Side-chain chemistry of a minibinder against an archaeal WD40 repeat protein

An exposed beta strand poses two chemical problems at once: its backbone needs hydrogen-bond partners, and the side chains around it, here a mix of aliphatic groups, small hydroxyls and arginines, need compatible neighbours. The target, a WD40 repeat domain-containing protein from Archaea, presented such a site to a 66-residue minibinder. All structures and binding effects described here were computed, and none was measured.

Target sequence: MRSKTVVRSLISGHITVVAHDDGTINLRVPGHRERRVTIAAVPSVLLTMTDREGKDVLVVGDALGRVHVIPLDCATVTSRLDLEAGRVRALAASPTEQGDVVVATSKGMVAVVDLSTSTSSTVAQMDGPVASLRVSEEALIATVRGTHVTLDWQGSTLSTHAPKRPTSRRYPRRRSTLVVGPDHRLIAPM

Starting binder: QQYQFEPYIPIPEFRRAFLEASREAGMSDDDALRIFRDLRRRHGVGGTIPAEVMVNAYWALYRAAQ

At the start, the binder's first strand paired with the target, Y3 and F5 making backbone hydrogen bonds to target I11 and S9. Its third helix supplied a second surface, with V55 against target I11, T16 and V18, and N56 and W59 at target R28. Below, residues belong to the binder unless marked as the target's.

Trial 1 was Y58M, and the short version of the prediction was likely better binding. In the third helix, tyrosine had rested on target I11 and hydrogen-bonded to the backbone of target G13. Methionine kept only the I11 contact, and the binder shifted, bringing Q4 against target V45 while Q2 and Y3 lost some packing. A flexible nonpolar chain may have suited this spot more than the ring and its hydrogen bond. Y58M entered the parent sequence.

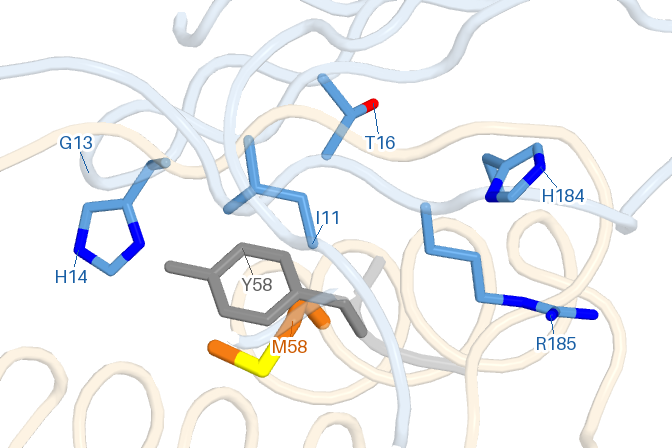
Y58M near target I11, G13 and H14, with the old side chain gray, the new one orange and target residues blue. Throughout, dashed lines are the polar contacts of just the one model drawn; the text follows the consensus of the predictions, so the two can differ.

For Q4I, in trial 2, the model gave greatly impaired binding. This first-strand glutamine had lain against target R8, V45 and L46, hydrogen-bonding to R8 and the L46 backbone. With isoleucine, no reliable complex emerged. Presumably its beta-branched shape could not pack well enough to repay the lost bonds.

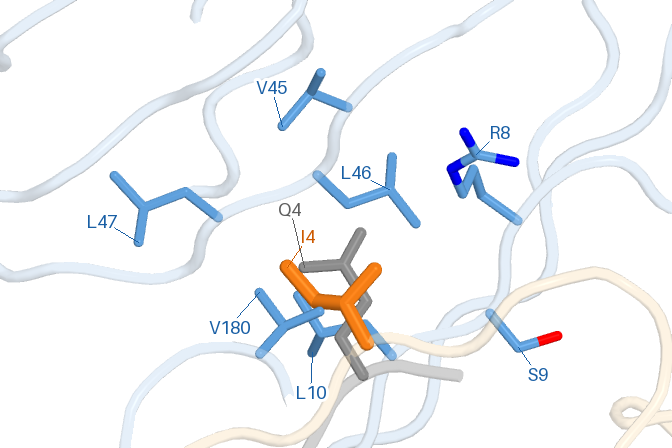
Q4I among target R8, L10, V45 and L46.

In trial 3, the predicted binding call for A51S was a gain. Alanine, in the third helix, had only grazed target S9, whereas serine hydrogen-bonded to it, and F5 settled against target S9 and I11 as the binder moved. One small hydroxyl apparently made a good partner for another, and the substitution was kept.

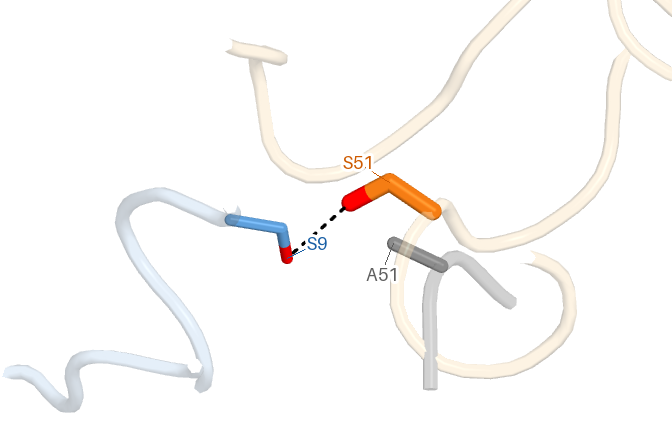
A51S beside target S9.

Trial 4, S51T, came down to much worse predicted binding. The model could no longer place the binder with confidence. Threonine retains a hydroxyl that might have reached target S9, so its extra methyl probably crowded the site or misdirected that group. Serine stayed.

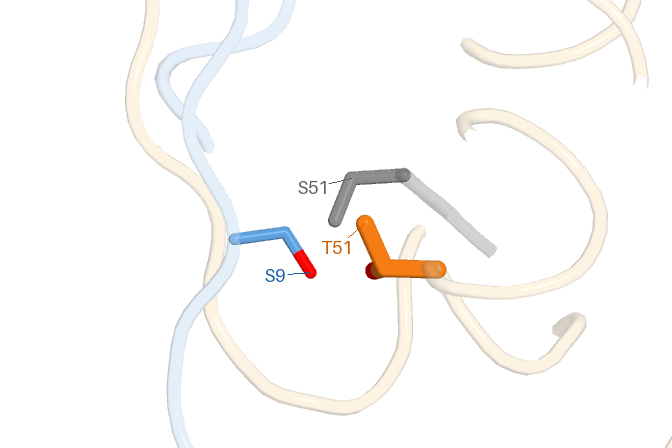
S51T beside target S9.

Model output for G47K, trial 5, was essentially unaltered binding. The pose moved, but neither residue made a lasting target contact from this loop, so the added charge seemingly had nothing to engage. The parent sequence kept glycine.

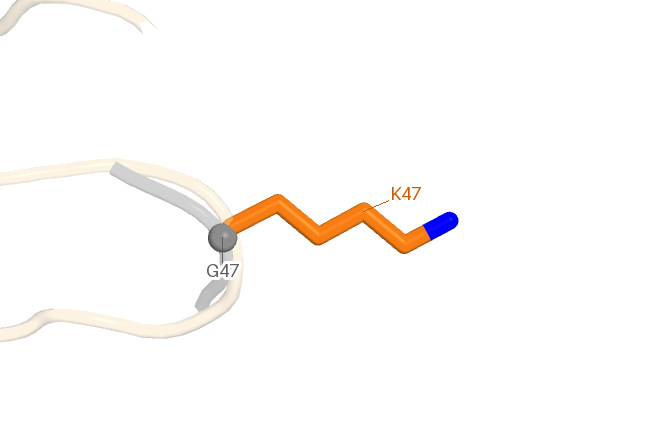
G47K, with the old binder laid onto the new pose and no target residue near enough to draw.

The computed call for N56Q in trial 6 was a loss of binding. Asparagine had hydrogen-bonded to target R28 from the third helix, while glutamine scarcely reached it. The amide is the same, so the extra methylene likely carried it out of position. Asparagine was retained.

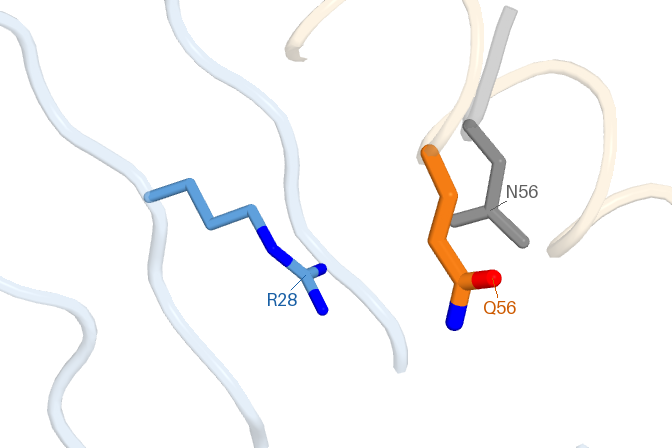
N56Q beside target R28.

Trial 7 was F5R: in short, the model predicted far weaker binding. Phenylalanine had joined in the strand pairing while laying its ring on target S9 and I11, and arginine left no trustworthy pose. A charged group is plausibly a poor replacement for a ring covering an aliphatic surface, and it was not carried forward.

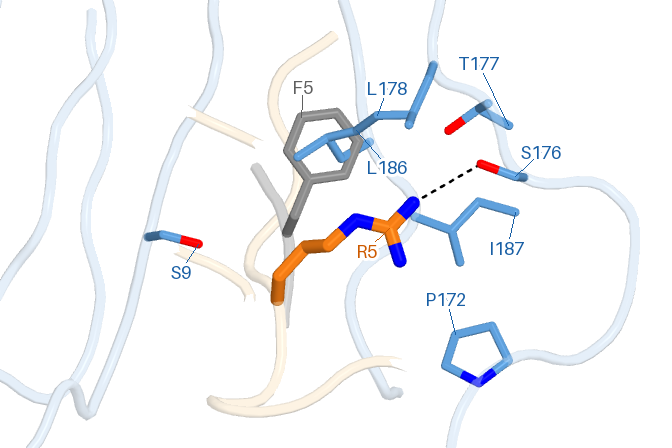
F5R with target S9, L178 and L186.

For A17I in trial 8, the model returned improved binding. Neither side chain held a target contact from the first helix, but the binder repositioned, adding packing of Q2 on target L10 and Y3 on target I11. The benefit seems to have been indirect, and the contacts did not reveal how it arose. A17I joined the parent sequence.

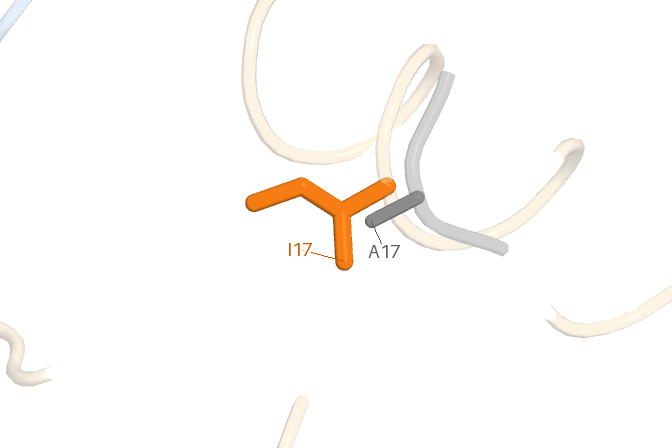
A17I, with no target residue close enough to show.

Trial 9 combined Y3I+Y8R+N56D+Y62S, and the predicted call was a large loss of binding. I3 kept the backbone bond to target I11 but lost tyrosine's packing there, and binder R8, in the second strand, merely brushed target R174 and R175. D56 made a salt bridge with target R28 and touched target L178. S62 traded packing on target H14 and P30 for a hydrogen bond to H14, and Q4 lost its bond to target R8. The new polar contacts may not have repaid the lost aromatic surface, but no single substitution could be blamed. The set was dropped.

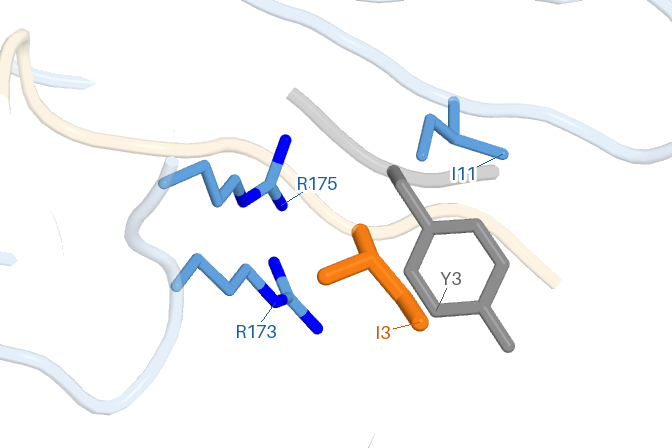
Y3I with target I11, R173 and R175.

For Q1K+P7L+P10W+Y62I, trial 10, the short version was much poorer expected binding. K1 remained as peripheral as the glutamine, and L7 met target T5 where proline had met target V7. W10 gained packing on target V179, while I62 kept target H14 but lost P30. In the shifted complex W59 reached target T16, but F5 lost its packing and Q4 its bond to target R8. Disturbing the first strand may have outweighed the additions, and none was kept.

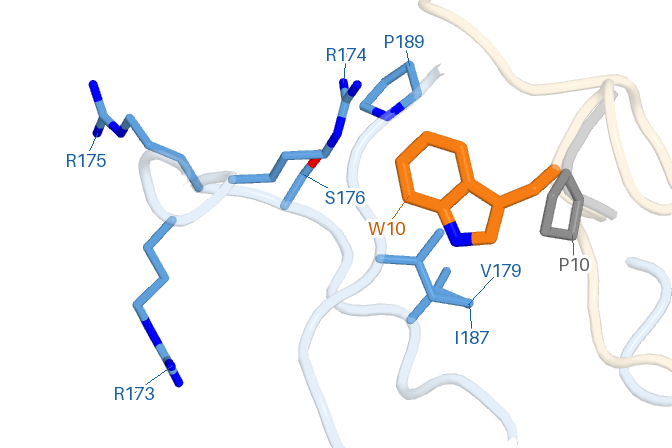
P10W near target S176, V179 and I187.

Model output for Q4L in trial 11 was improved binding. Leucine gave up glutamine's hydrogen bonds to target R8 and the L46 backbone, but packed against target R8, L10, V45 and L46. This largely aliphatic patch evidently accepted a hydrophobe of suitable shape. Leucine branches one carbon farther out than isoleucine, which may explain the contrast with trial 2, although the parent sequence had also changed. Q4L was carried forward.

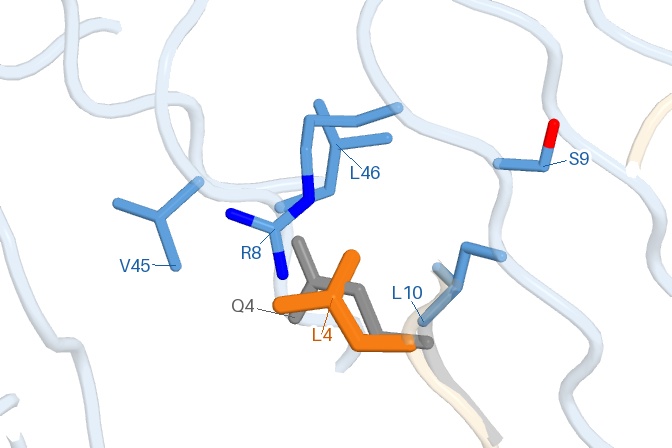
Q4L among target R8, L10, V45 and L46.

In trial 12, the computed binding call for E6D+P7Y+P10N+S51N was a heavy loss. In the parent sequence, E6 had formed a salt bridge with target R8, P7 had lain on target V6 and V7, P10 had touched target Y171, and S51 had bonded to target S9. The variant had no dependable pose and was set aside. Removing two prolines could have loosened the backbone, and asparagine could have crowded position 51, but these effects were not separated.

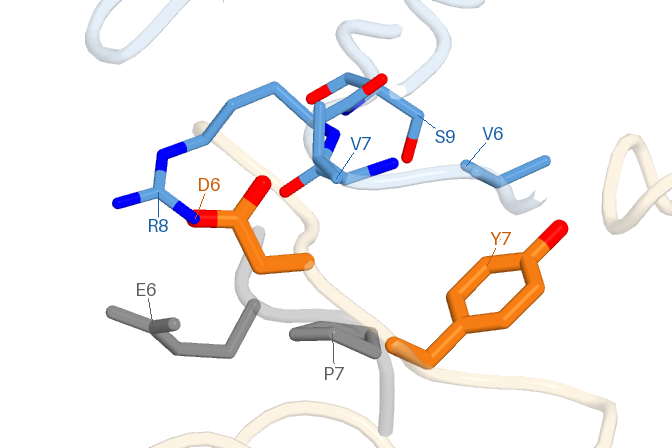
P7Y and E6D along target V6, V7, R8 and S9.

Trial 13, E6W+A21L+L33E+M54L, came out with better predicted binding. In the loop, W6 replaced the salt bridge to target R8 with packing, as an indole can do against arginine. L21 reached target I11 from the first helix, where alanine had made no stable contact, and L54 preserved methionine's contact with that same residue. E33, in the second helix, stayed off the interface, and Y3 lost its I11 packing as the pose shifted. Added nonpolar contact is a reasonable explanation, though the credit belongs to the group. All four entered the parent sequence.

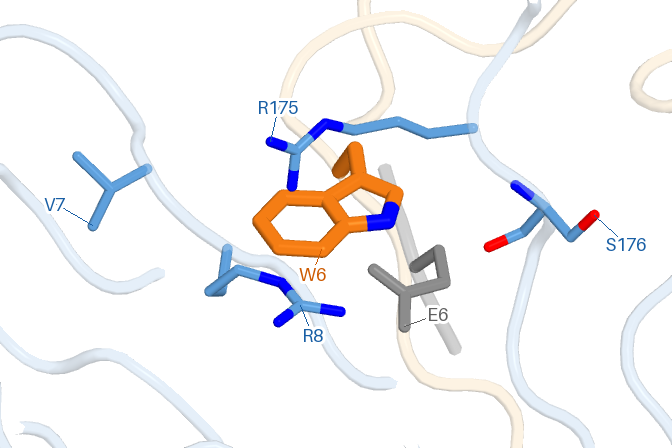
E6W near target V7 and R8.

For E13I in trial 14, the model gave about the same binding. Neither residue engaged the target steadily from the first helix, and F5 lost a backbone hydrogen bond to target R8 at no evident cost. Glutamate stayed.

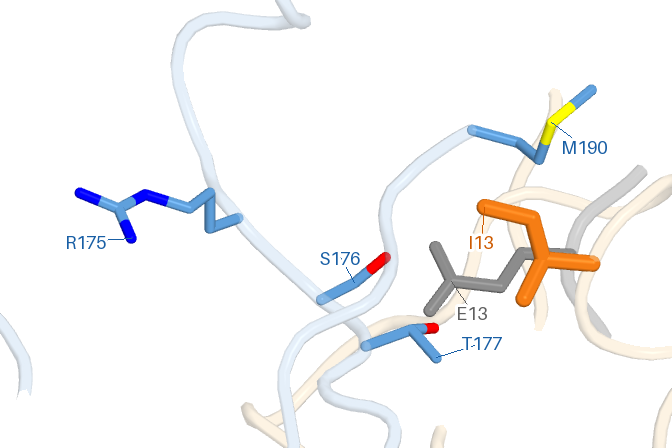
E13I with target R175, S176 and T177.

The predicted binding call for F5Q, trial 15, was a large loss. Glutamine preserved the backbone pairing with target S9 but lost the bond to target R8 and the ring's packing on S9 and I11. M58 also left target I11, although Y3 regained it. Together with F5R, this suggested that strand pairing needed a substantial nonpolar side chain here. Phenylalanine was retained.

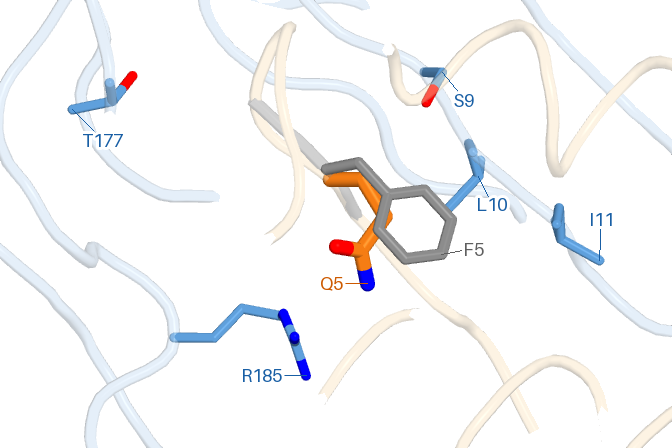
F5Q beside target S9, L10 and I11.

The best design overall was that of trial 13, carrying Q4L+E6W+A17I+A21L+L33E+A51S+M54L+Y58M. It had a confidently modelled interface and was predicted to bind far better than the start.

Final binder: QQYLFWPYIPIPEFRRIFLELSREAGMSDDDAERIFRDLRRRHGVGGTIPSEVLVNAMWALYRAAQ

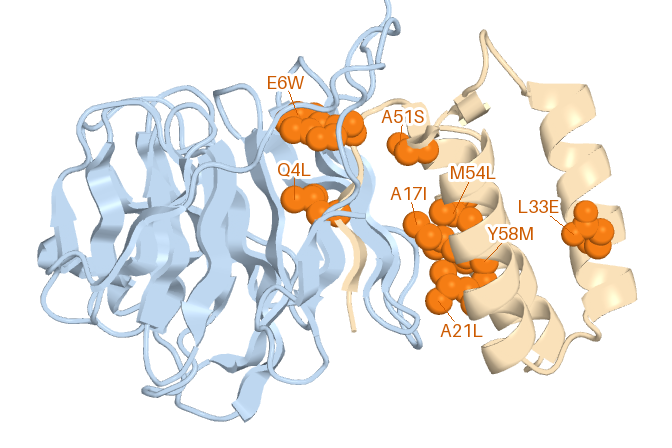
The final complex, with the target pale blue, the binder pale orange and side chains that differ from the start as orange spheres.

Against this target, the predictions favor a paired strand supported by well-fitted nonpolar side chains. Positions 3 and 5 supply backbone bonds to target I11 and S9, with phenylalanine preferred at 5, leucine at 4 against target L10, V45 and L46, and Q2 bonding to target T48. Target I11 is the hub, surrounded by F5, L21, L54, V55 and M58. Farther out, W6 and P7 cover target V6 to R8, and W59 and Y62 cover target R28 to P30 and H14, though none of these four was tested alone. The polar contacts favor short, exact partners: serine at 51 for target S9 and asparagine at 56 for target R28. The predictions argue against polar or charged replacements at 5, beta branching at 4 or 51, and a longer amide at 56.